The target is a hemerythrin-like domain-containing protein from Burkholderiales.

Target sequence: MTHIPKWSPSLSVHNAVLDEQHIMLIEIVNELLGTLRETPWHPEHAVNLLEEILGLSRRHDALEEQLLDSHNCPTLEQHRAIHRRVEGELQQWLARTQEGLFDKVGLARYLEHFMGHHLAETDMPVKGYLHG

Starting minibinder sequence: MSEREKEERLRRFANEIRAELRALARQAKATGSSRLFEARARRLLFMASYELRYVLGVSEEEAARLIEEFAREFERLMQ

This is the structural model for those sequences.
């Protein structure tokens, strides 16, 4: 399994609220990855955490989009499209996991990509429009 | 947006938060895992506090009051 980046000050978008939400999401993703390594395996735990990640990421993305809109970010619609695609991917992983199709390796790789991509490739390029 | 539309959006949001808190409390009782679901509720309310202010345009004071009300409701549900 590859490692999820830990949050560090270099990942700050200079908005304390968004930074705290990023830290919180990283913590929950790490907890889910821990469950995937448990022996015995506890699928109810994984479903519970994946449900939480989906719900919190929706709320986080809504705040981001509001801030980008209020600051007239020129790439806002591209940013929204990325959020909708990622939300759909999380929904699919949740549904598969709820149905008992436990691809632990695939889910783990997806979760690492989800957080790393969100911070490095989605938020950092627009952090000038996220300042708080 | 009219004042009535703002009030309706706020009422809908509050109902969603309360429904989620009730679901968390039911899961906590069903599994006996109160610490897990208390943590989830705390994180939900943290996120909700900023949604009230920055998405719904609620004042900081009113948002804090609503969050306290949600927290007390969850505490009652967990008893």
């Amino acid at each position: 399994m590859t490692h999820i980046p830990k949050w560090s000050p270099s990942l700050s978008v200079h908005n304390a609220v968004l930074d705290e939400q990023h830290i919180m999401l990283i913590e929950i993703v790490n907890e889910l990855l821990g469950t995937l390594r448990e022996t015995p395996w506890h699928p109810e735990h994984a479903v519970n955490l994946l449900e939480e990640i989906l719900g919190l990421s929706r709320r986080h993305d809504a705040l981001e989009e509001q801030l980008l809109d209020s600051h007239n970010c020129p790439t806002l619609e591209q940013h929204r499209a990325i959020h909708r695609r990622v939300e759909g991917e999380l929904q699919q992983w949740l549904a598969r996991t709820q149905e008992g199709l436990f691809d632990k390796v695939g889910l783990a790789r997806y979760l690492e990509h989800f957080m790393g991509h969100h911070l490095a490739e989605t938020d950092m390029p627009v952090k000038g429009y996220l300042h708080g | 947006m009219s004042e009535r539309e703002k009030e309706e959006r706020l009422r809908r949001f509050a109902n969603e938060i309360r429904a989620e808190l009730r679901a968390l409390a039911r899961q906590a009782k069903a599994t006996g895992s109160s610490r897990l679901f208390e943590a989830r509720a705390r994180r939900l309310l943290f996120m909700a506090s900023y949604e009230l202010r920055y998405v719904l345009g609620v004042s900081e004071e009113e948002a804090a009051r609503l969050i306290e009300e949600f927290a007390r409701e969850f505490e009652r549900l967990m008893q």

All structures and binding outcomes here were predicted by computation, and none has been measured.

## Design 1: Y54T

The predicted effect of Y54T on binding was negative. In the parent sequence, which at this point was the starting design, Y54 on the binder's second helix rested against target L63. Threonine lost that contact and only grazed target V17. Elsewhere, binder M47 came away from target L56, while binder L36 picked up target H45 and N48 and binder R43 formed a salt bridge with target E31. Threonine probably offered too little surface to stand in for an aromatic ring among these hydrophobic side chains.

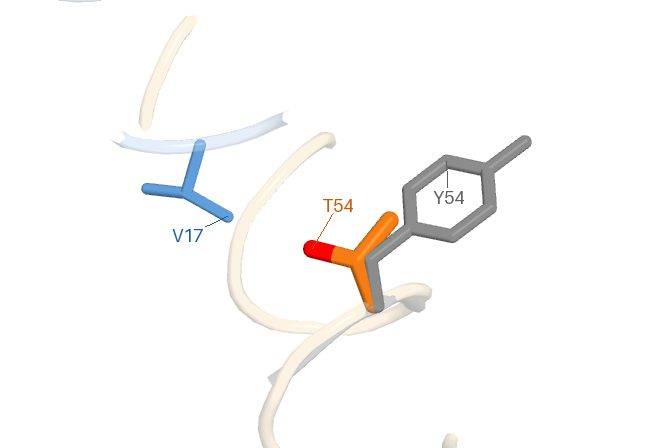
Y54T near target V17, with the old binder laid onto the new pose, the old side chain in gray, the new one in orange and target residues in blue. The close-ups each come from a single predicted structure, whose polar contacts are dashed; the discussion ignores those that don't recur across predictions.

## Design 2: Y54K

The Y54K form of the binder was predicted to grip the target less tightly. Lysine was long enough to lie against target V17, but it too gave up L63. Binder M47 again lost target L56, and new contacts, including binder V55 with target V17, did not compensate. With both a short and a long polar residue falling behind, the likely preference here was for a broad, largely nonpolar side chain. Y54 stayed.

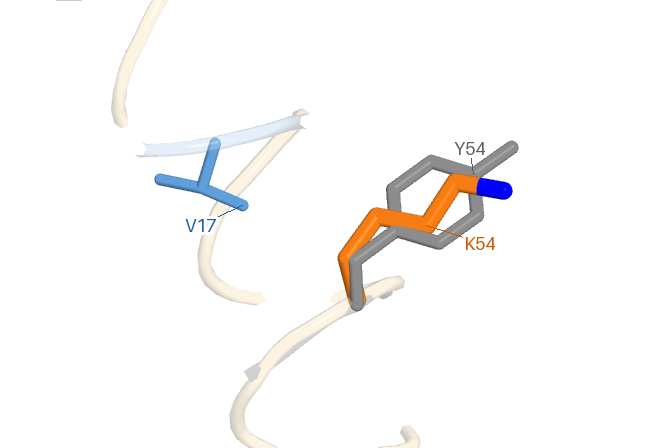
Y54K beside target V17, with the old binder laid onto the new pose.

## Design 3: R43L

According to the prediction, the binder with R43L should bind the target far less avidly than the parent sequence. R43, on the second helix, had done two jobs: it lay across target M24, I28 and L56, and its charged tip formed a salt bridge with target E52. With leucine, the complex could not be modelled reliably, so there were no new contacts to compare. Leucine might seem suited to such hydrophobic neighbors, but it lacks both the reach and the charge of arginine, and either loss could have mattered.

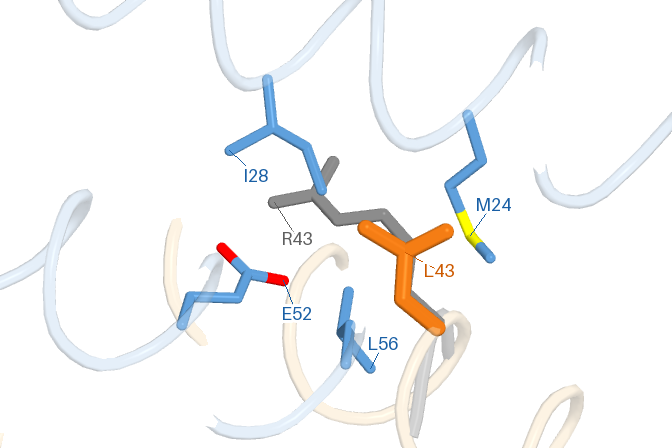
R43L with target M24, I28, E52 and L56, the variant laid onto the earlier design's pose.

## Design 4: Y50F

The computed effect of Y50F on binding was neutral. Y50, farther along the second helix, sat against target V17, and phenylalanine did the same. The two residues differ only by a hydroxyl group, so the ring appeared to supply what was needed in this background. With no advantage to the replacement, Y50 was kept.

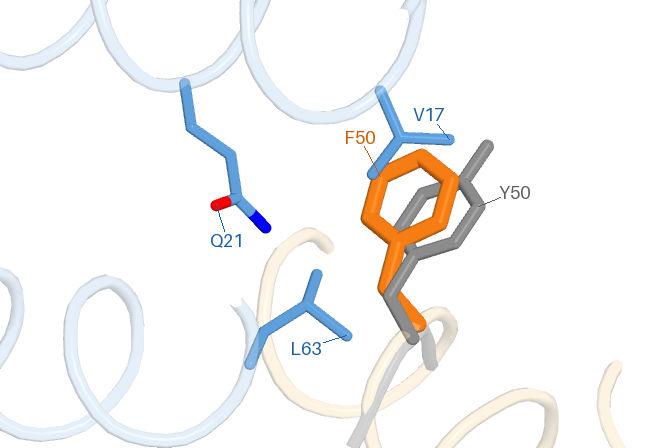
Y50F with target V17, Q21 and L63.

## Design 5: Q27F

The Q27F form was expected to hold the target less tightly. Q27, on the binder's first helix, had only brushed target N48, and phenylalanine found no lasting partner. The rest of the interface shifted as well. Binder M47 traded target L56 for target E20, binder Y50 lost target V17, and gains at target H45 and E31 did not rescue the design. A large nonpolar ring seemed to have little to offer this polar part of the target.

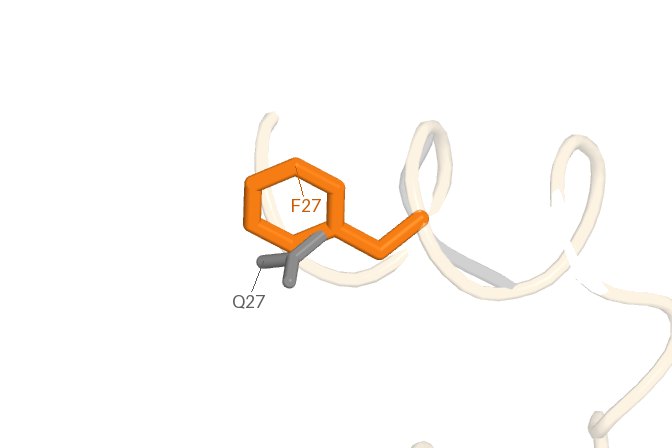
Q27F, with the old binder laid onto the new pose and no target residue close enough to be drawn.

## Design 6: M47S

The binder with M47S was predicted to bind less avidly than the parent sequence. M47 sat in the middle of the interface, touching target Q21, M24, L56, R59 and H60. Serine only skimmed Q21, M24 and L56, and no longer reached the other two. Contacts appeared around the edges, including binder Y54 with target A16, but they apparently could not replace a long, flexible, hydrophobic side chain filling the center.

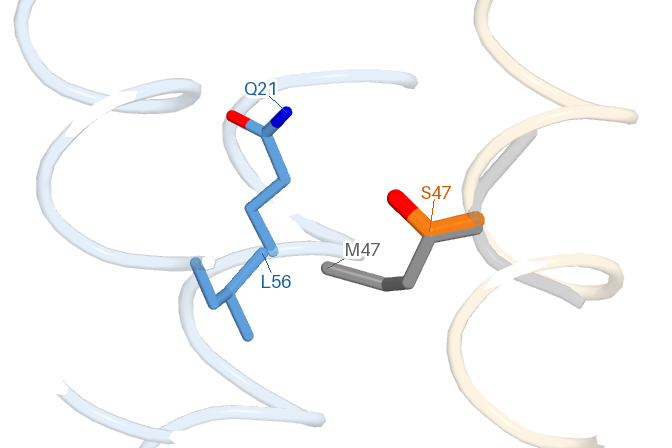
M47S with target Q21 and L56, the old binder laid onto the new pose.

## Design 7: L44I

L44I had a negative effect on modelled binding. L44, on the second helix, leaned on target R59, whereas isoleucine hardly reached it. The two residues are the same size, but isoleucine branches closer to the backbone, which probably put its bulk in a less useful place. Binder L36 gained target N48 and binder R43 gained the salt bridge to target E31. Both contacts had already turned up in other weaker designs, a reminder that an added contact need not mean a better interface.

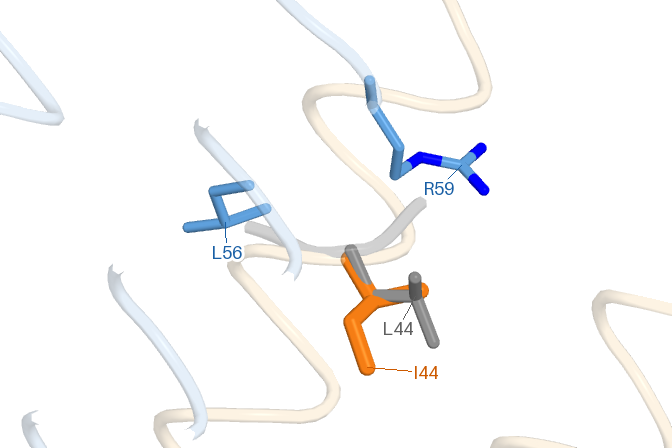
L44I with target L56 and R59.

## Design 8: R40N

The R40N form was computed to grip the target much less tightly. R40, on the second helix, had made a hydrogen bond to target N48 and lain against both N48 and E52. With asparagine, no dependable binding arrangement emerged. Asparagine can form hydrogen bonds too, but it is much shorter, so a plausible reading is that this position needed enough length to span the gap to the target.

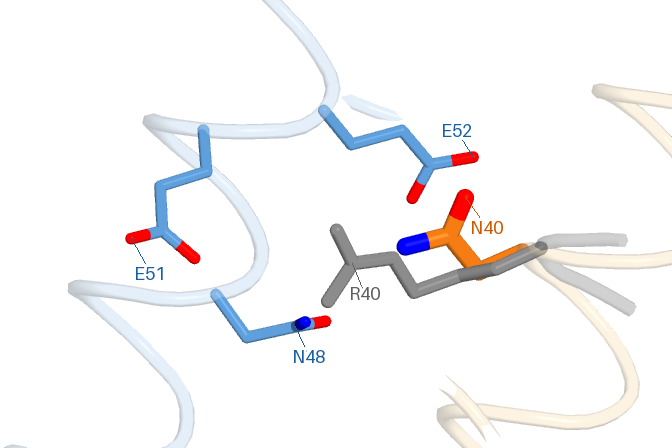
R40N with target N48, E51 and E52.

## Design 9: Q27R

The binder with Q27R was expected to bind more avidly than the parent sequence. Where glutamine had made only a glancing contact with target N48, arginine formed a salt bridge with target E51. Its length and positive charge seemed to let the first helix use an acidic group that neither glutamine nor phenylalanine had engaged. Q27R was carried forward, and this design became the parent sequence.

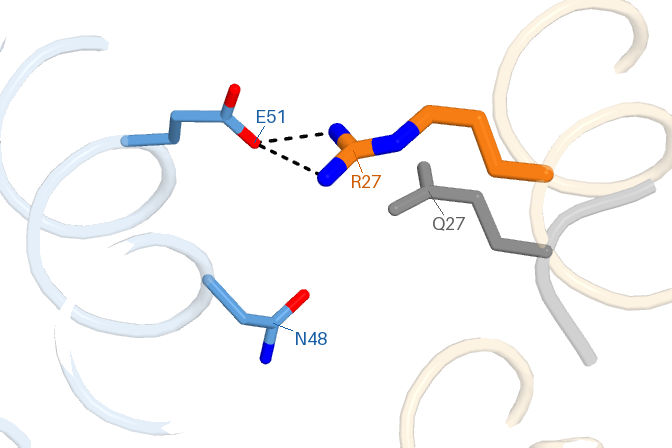
Q27R with target N48 and E51.

## Design 10: A30R

The effect of A30R on predicted binding was neutral. Position 30 lies about a turn beyond R27 on the binder's first helix, and neither alanine nor arginine kept up a contact with the target from there. Extra positive charge apparently did little without a partner in reach. A30 was retained.

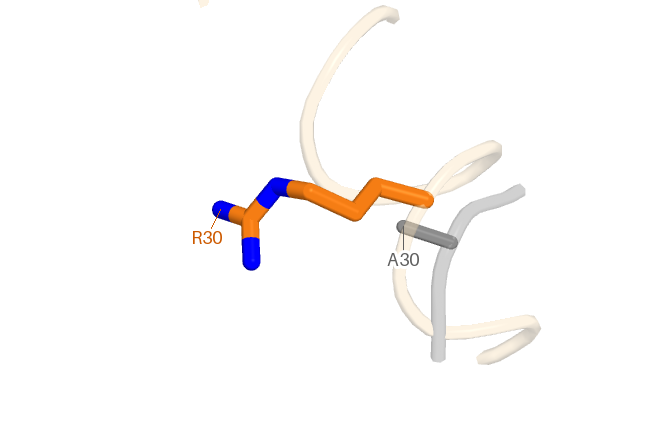
A30R, with no target residue close enough to be drawn.

## Design 11: I17T

In the model, the I17T form held the target less tightly. I17, on the first helix, made only slight contact with target R59, and so did threonine, so the contacts did not explain the drop. One possibility is that the larger, more hydrophobic isoleucine helped support the binder's own fold. I17 stayed.

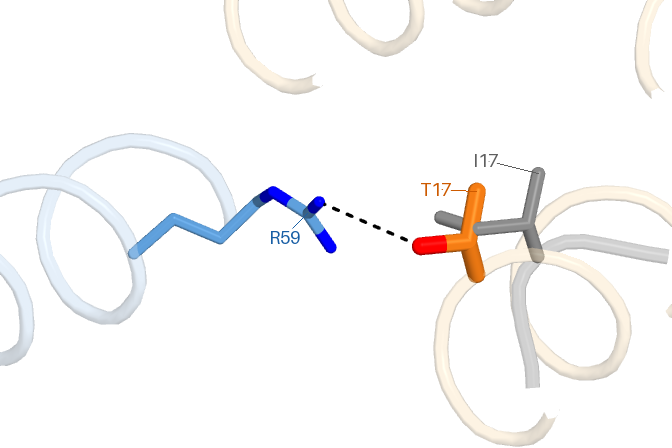
I17T near target R59.

## Design 12: A23G

The binder with A23G was predicted to bind about as avidly as the parent sequence. Neither residue at this first-helix position had a persistent contact with the target. Glycine generally destabilizes a helix relative to alanine, so a neutral binding prediction was not evidence that the replacement would be harmless to folding. It was not carried forward.

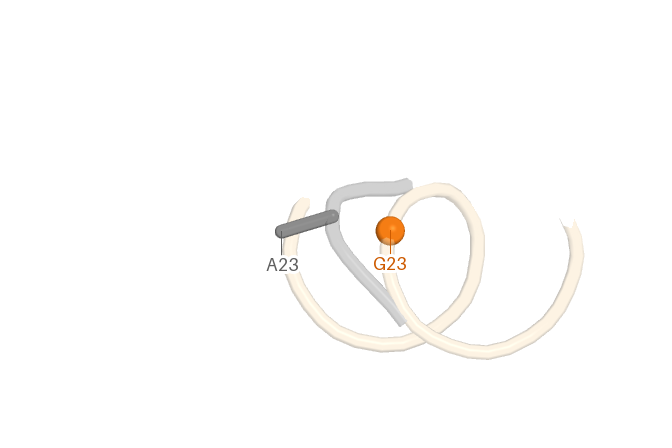
A23G, with no target residue near enough to be shown.

## Design 13: R27T

The computed effect of R27T on binding was strongly negative. The salt bridge from binder R27 to target E51 disappeared, and the short, uncharged threonine made no stable contact in its place. Binder M47 also lost target H60. The result supported the idea that position 27 was useful when it could reach the target's E51 with a positive charge.

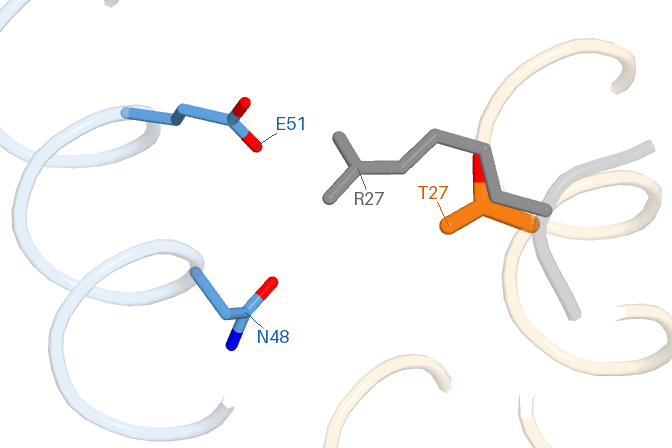
R27T with target N48 and E51.

## Design 14: E20D

The E20D form was expected to grip the target about as tightly as the parent sequence. Binder E20, on the first helix, formed a salt bridge with target R59, and aspartate preserved it despite being one carbon shorter. Binder M47 lost target H60 here too, at no evident cost, so that contact alone was unlikely to explain the large drop with R27T. Either acid seemed to serve at position 20, and glutamate was kept.

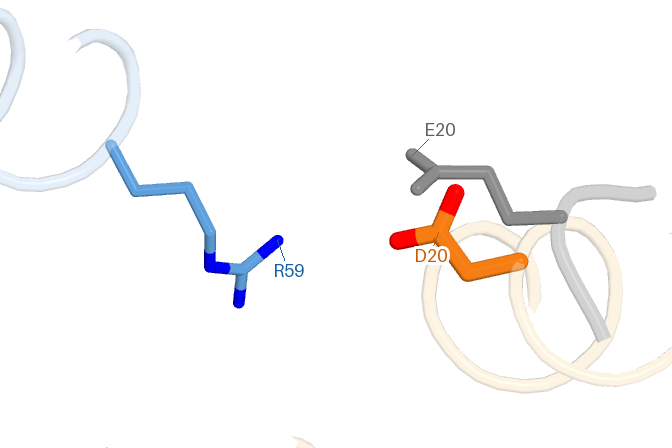
Binder E20D with target R59.

## Design 15: R40M

By prediction, the binder with R40M should bind about as avidly as the parent sequence. In this parent, R40 had a salt bridge to target E51 as well as its hydrogen bond to N48 and its contacts with N48 and E52. Methionine kept only the contact with E52, and binder R43 stopped lying against that residue. However, binder R27 took over hydrogen bonding to target N48, and binder F37 settled more firmly against it.

The contrast with R40N suggested that length mattered more than charge at position 40. The comparison was imperfect, though, because asparagine had been tried before R27 was present to help. R40 remained.

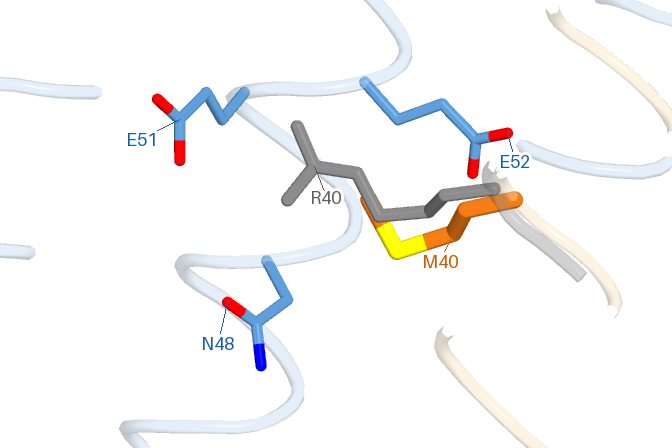
R40M with target N48, E51 and E52.

## Design 16: F37M

F37M had a neutral effect on predicted binding. In the parent sequence, F37 near the start of the second helix only grazed target N48, and methionine did likewise. Such a light contact at the rim did not seem to require an aromatic ring. The replacement was not adopted.

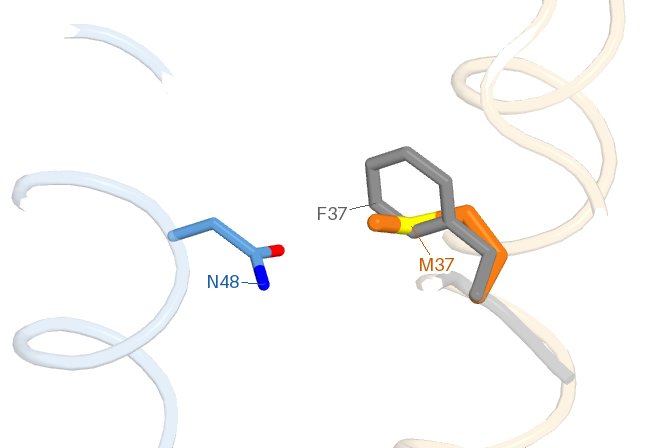
F37M near target N48.

## Design 17: R27E

The R27E form was modelled as gripping the target less tightly. Reversing the charge removed the salt bridge to target E51, and glutamate found no other steady partner. Like charges may have repelled, but neutral threonine had fared worse still, so the missing arginine interaction was the simpler explanation for both losses. The contacts did not clearly account for their different sizes. R27 stayed.

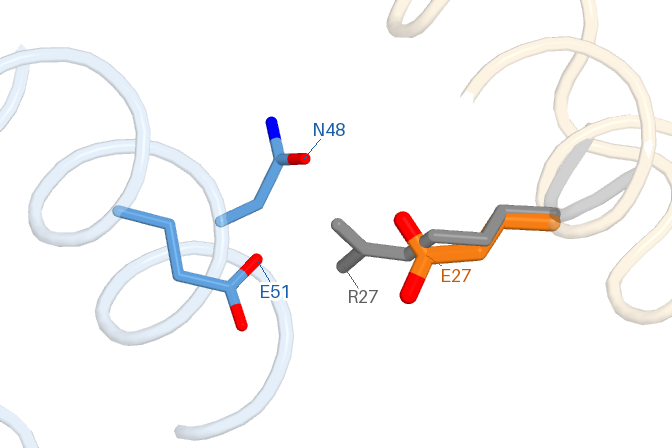
R27E with target N48 and E51.

## Design 18: V55L

The binder with V55L was predicted to bind more avidly than the parent sequence. V55, at the far end of the second helix, rested against target L63 and Q66, and leucine kept the same partners. The gain therefore did not come from an obvious new contact. Leucine's extra carbon may have made a snugger fit, and it also favors helical structure more than valine does. V55L was carried forward.

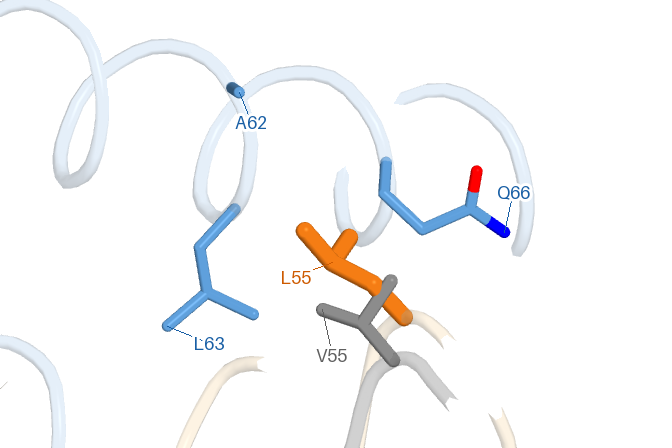
V55L with target A62, L63 and Q66.

## The final design

The best design overall was Q27R+V55L, which was predicted to bind far better than the starting design, with a confidently modelled interface.

Final sequence: MSEREKEERLRRFANEIRAELRALARRAKATGSSRLFEARARRLLFMASYELRYLLGVSEEEAARLIEEFAREFERLMQ

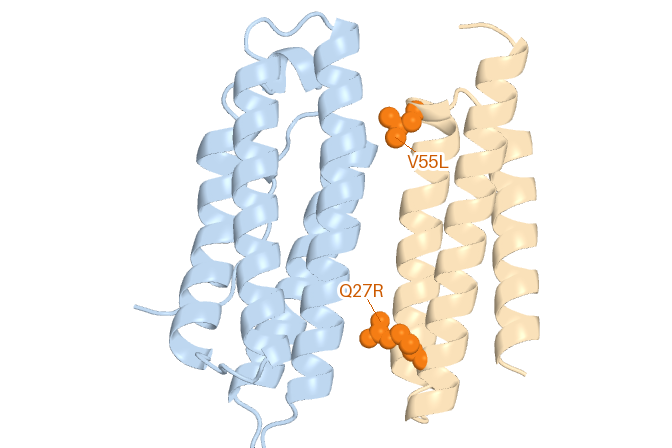
The whole final complex, with the target in pale blue, the binder in pale orange and the side chains that differ from the start as orange spheres.

## What this target wants from a binder

The predictions favored a hydrophobic center on the binder's second helix, laid across the target's helices. Binder M47 filled the space among target Q21, M24, L56, R59 and H60, L44 leaned on target R59, and F46 covered target E20 and M24. Binder R43 combined a long chain over target M24, I28 and L56 with a charge for target E52.

At one end, the models preferred aromatic and aliphatic bulk. Binder Y50 and Y54 both lay against target V17 in the final complex, while L55 covered target L63 and Q66. Y50 also hydrogen bonded to target E20 there, although phenylalanine had served equally well earlier.

Around the center, the predictions favored complementary charges: arginine at binder position 27 for the target's E51, and an acid at binder position 20 for target R59, which also paired with the binder's own E51. Position 40 appeared to need a long side chain, with methionine matching arginine when R27 was present. Positions 23, 30 and 37 tolerated the replacements tried without benefiting.

The changes to avoid, on these predictions, were shortening R40 to asparagine, exchanging R43 for leucine, and giving up R27. Serine at 47, isoleucine at 44, threonine at 17, and threonine or lysine at 54 were also disfavored.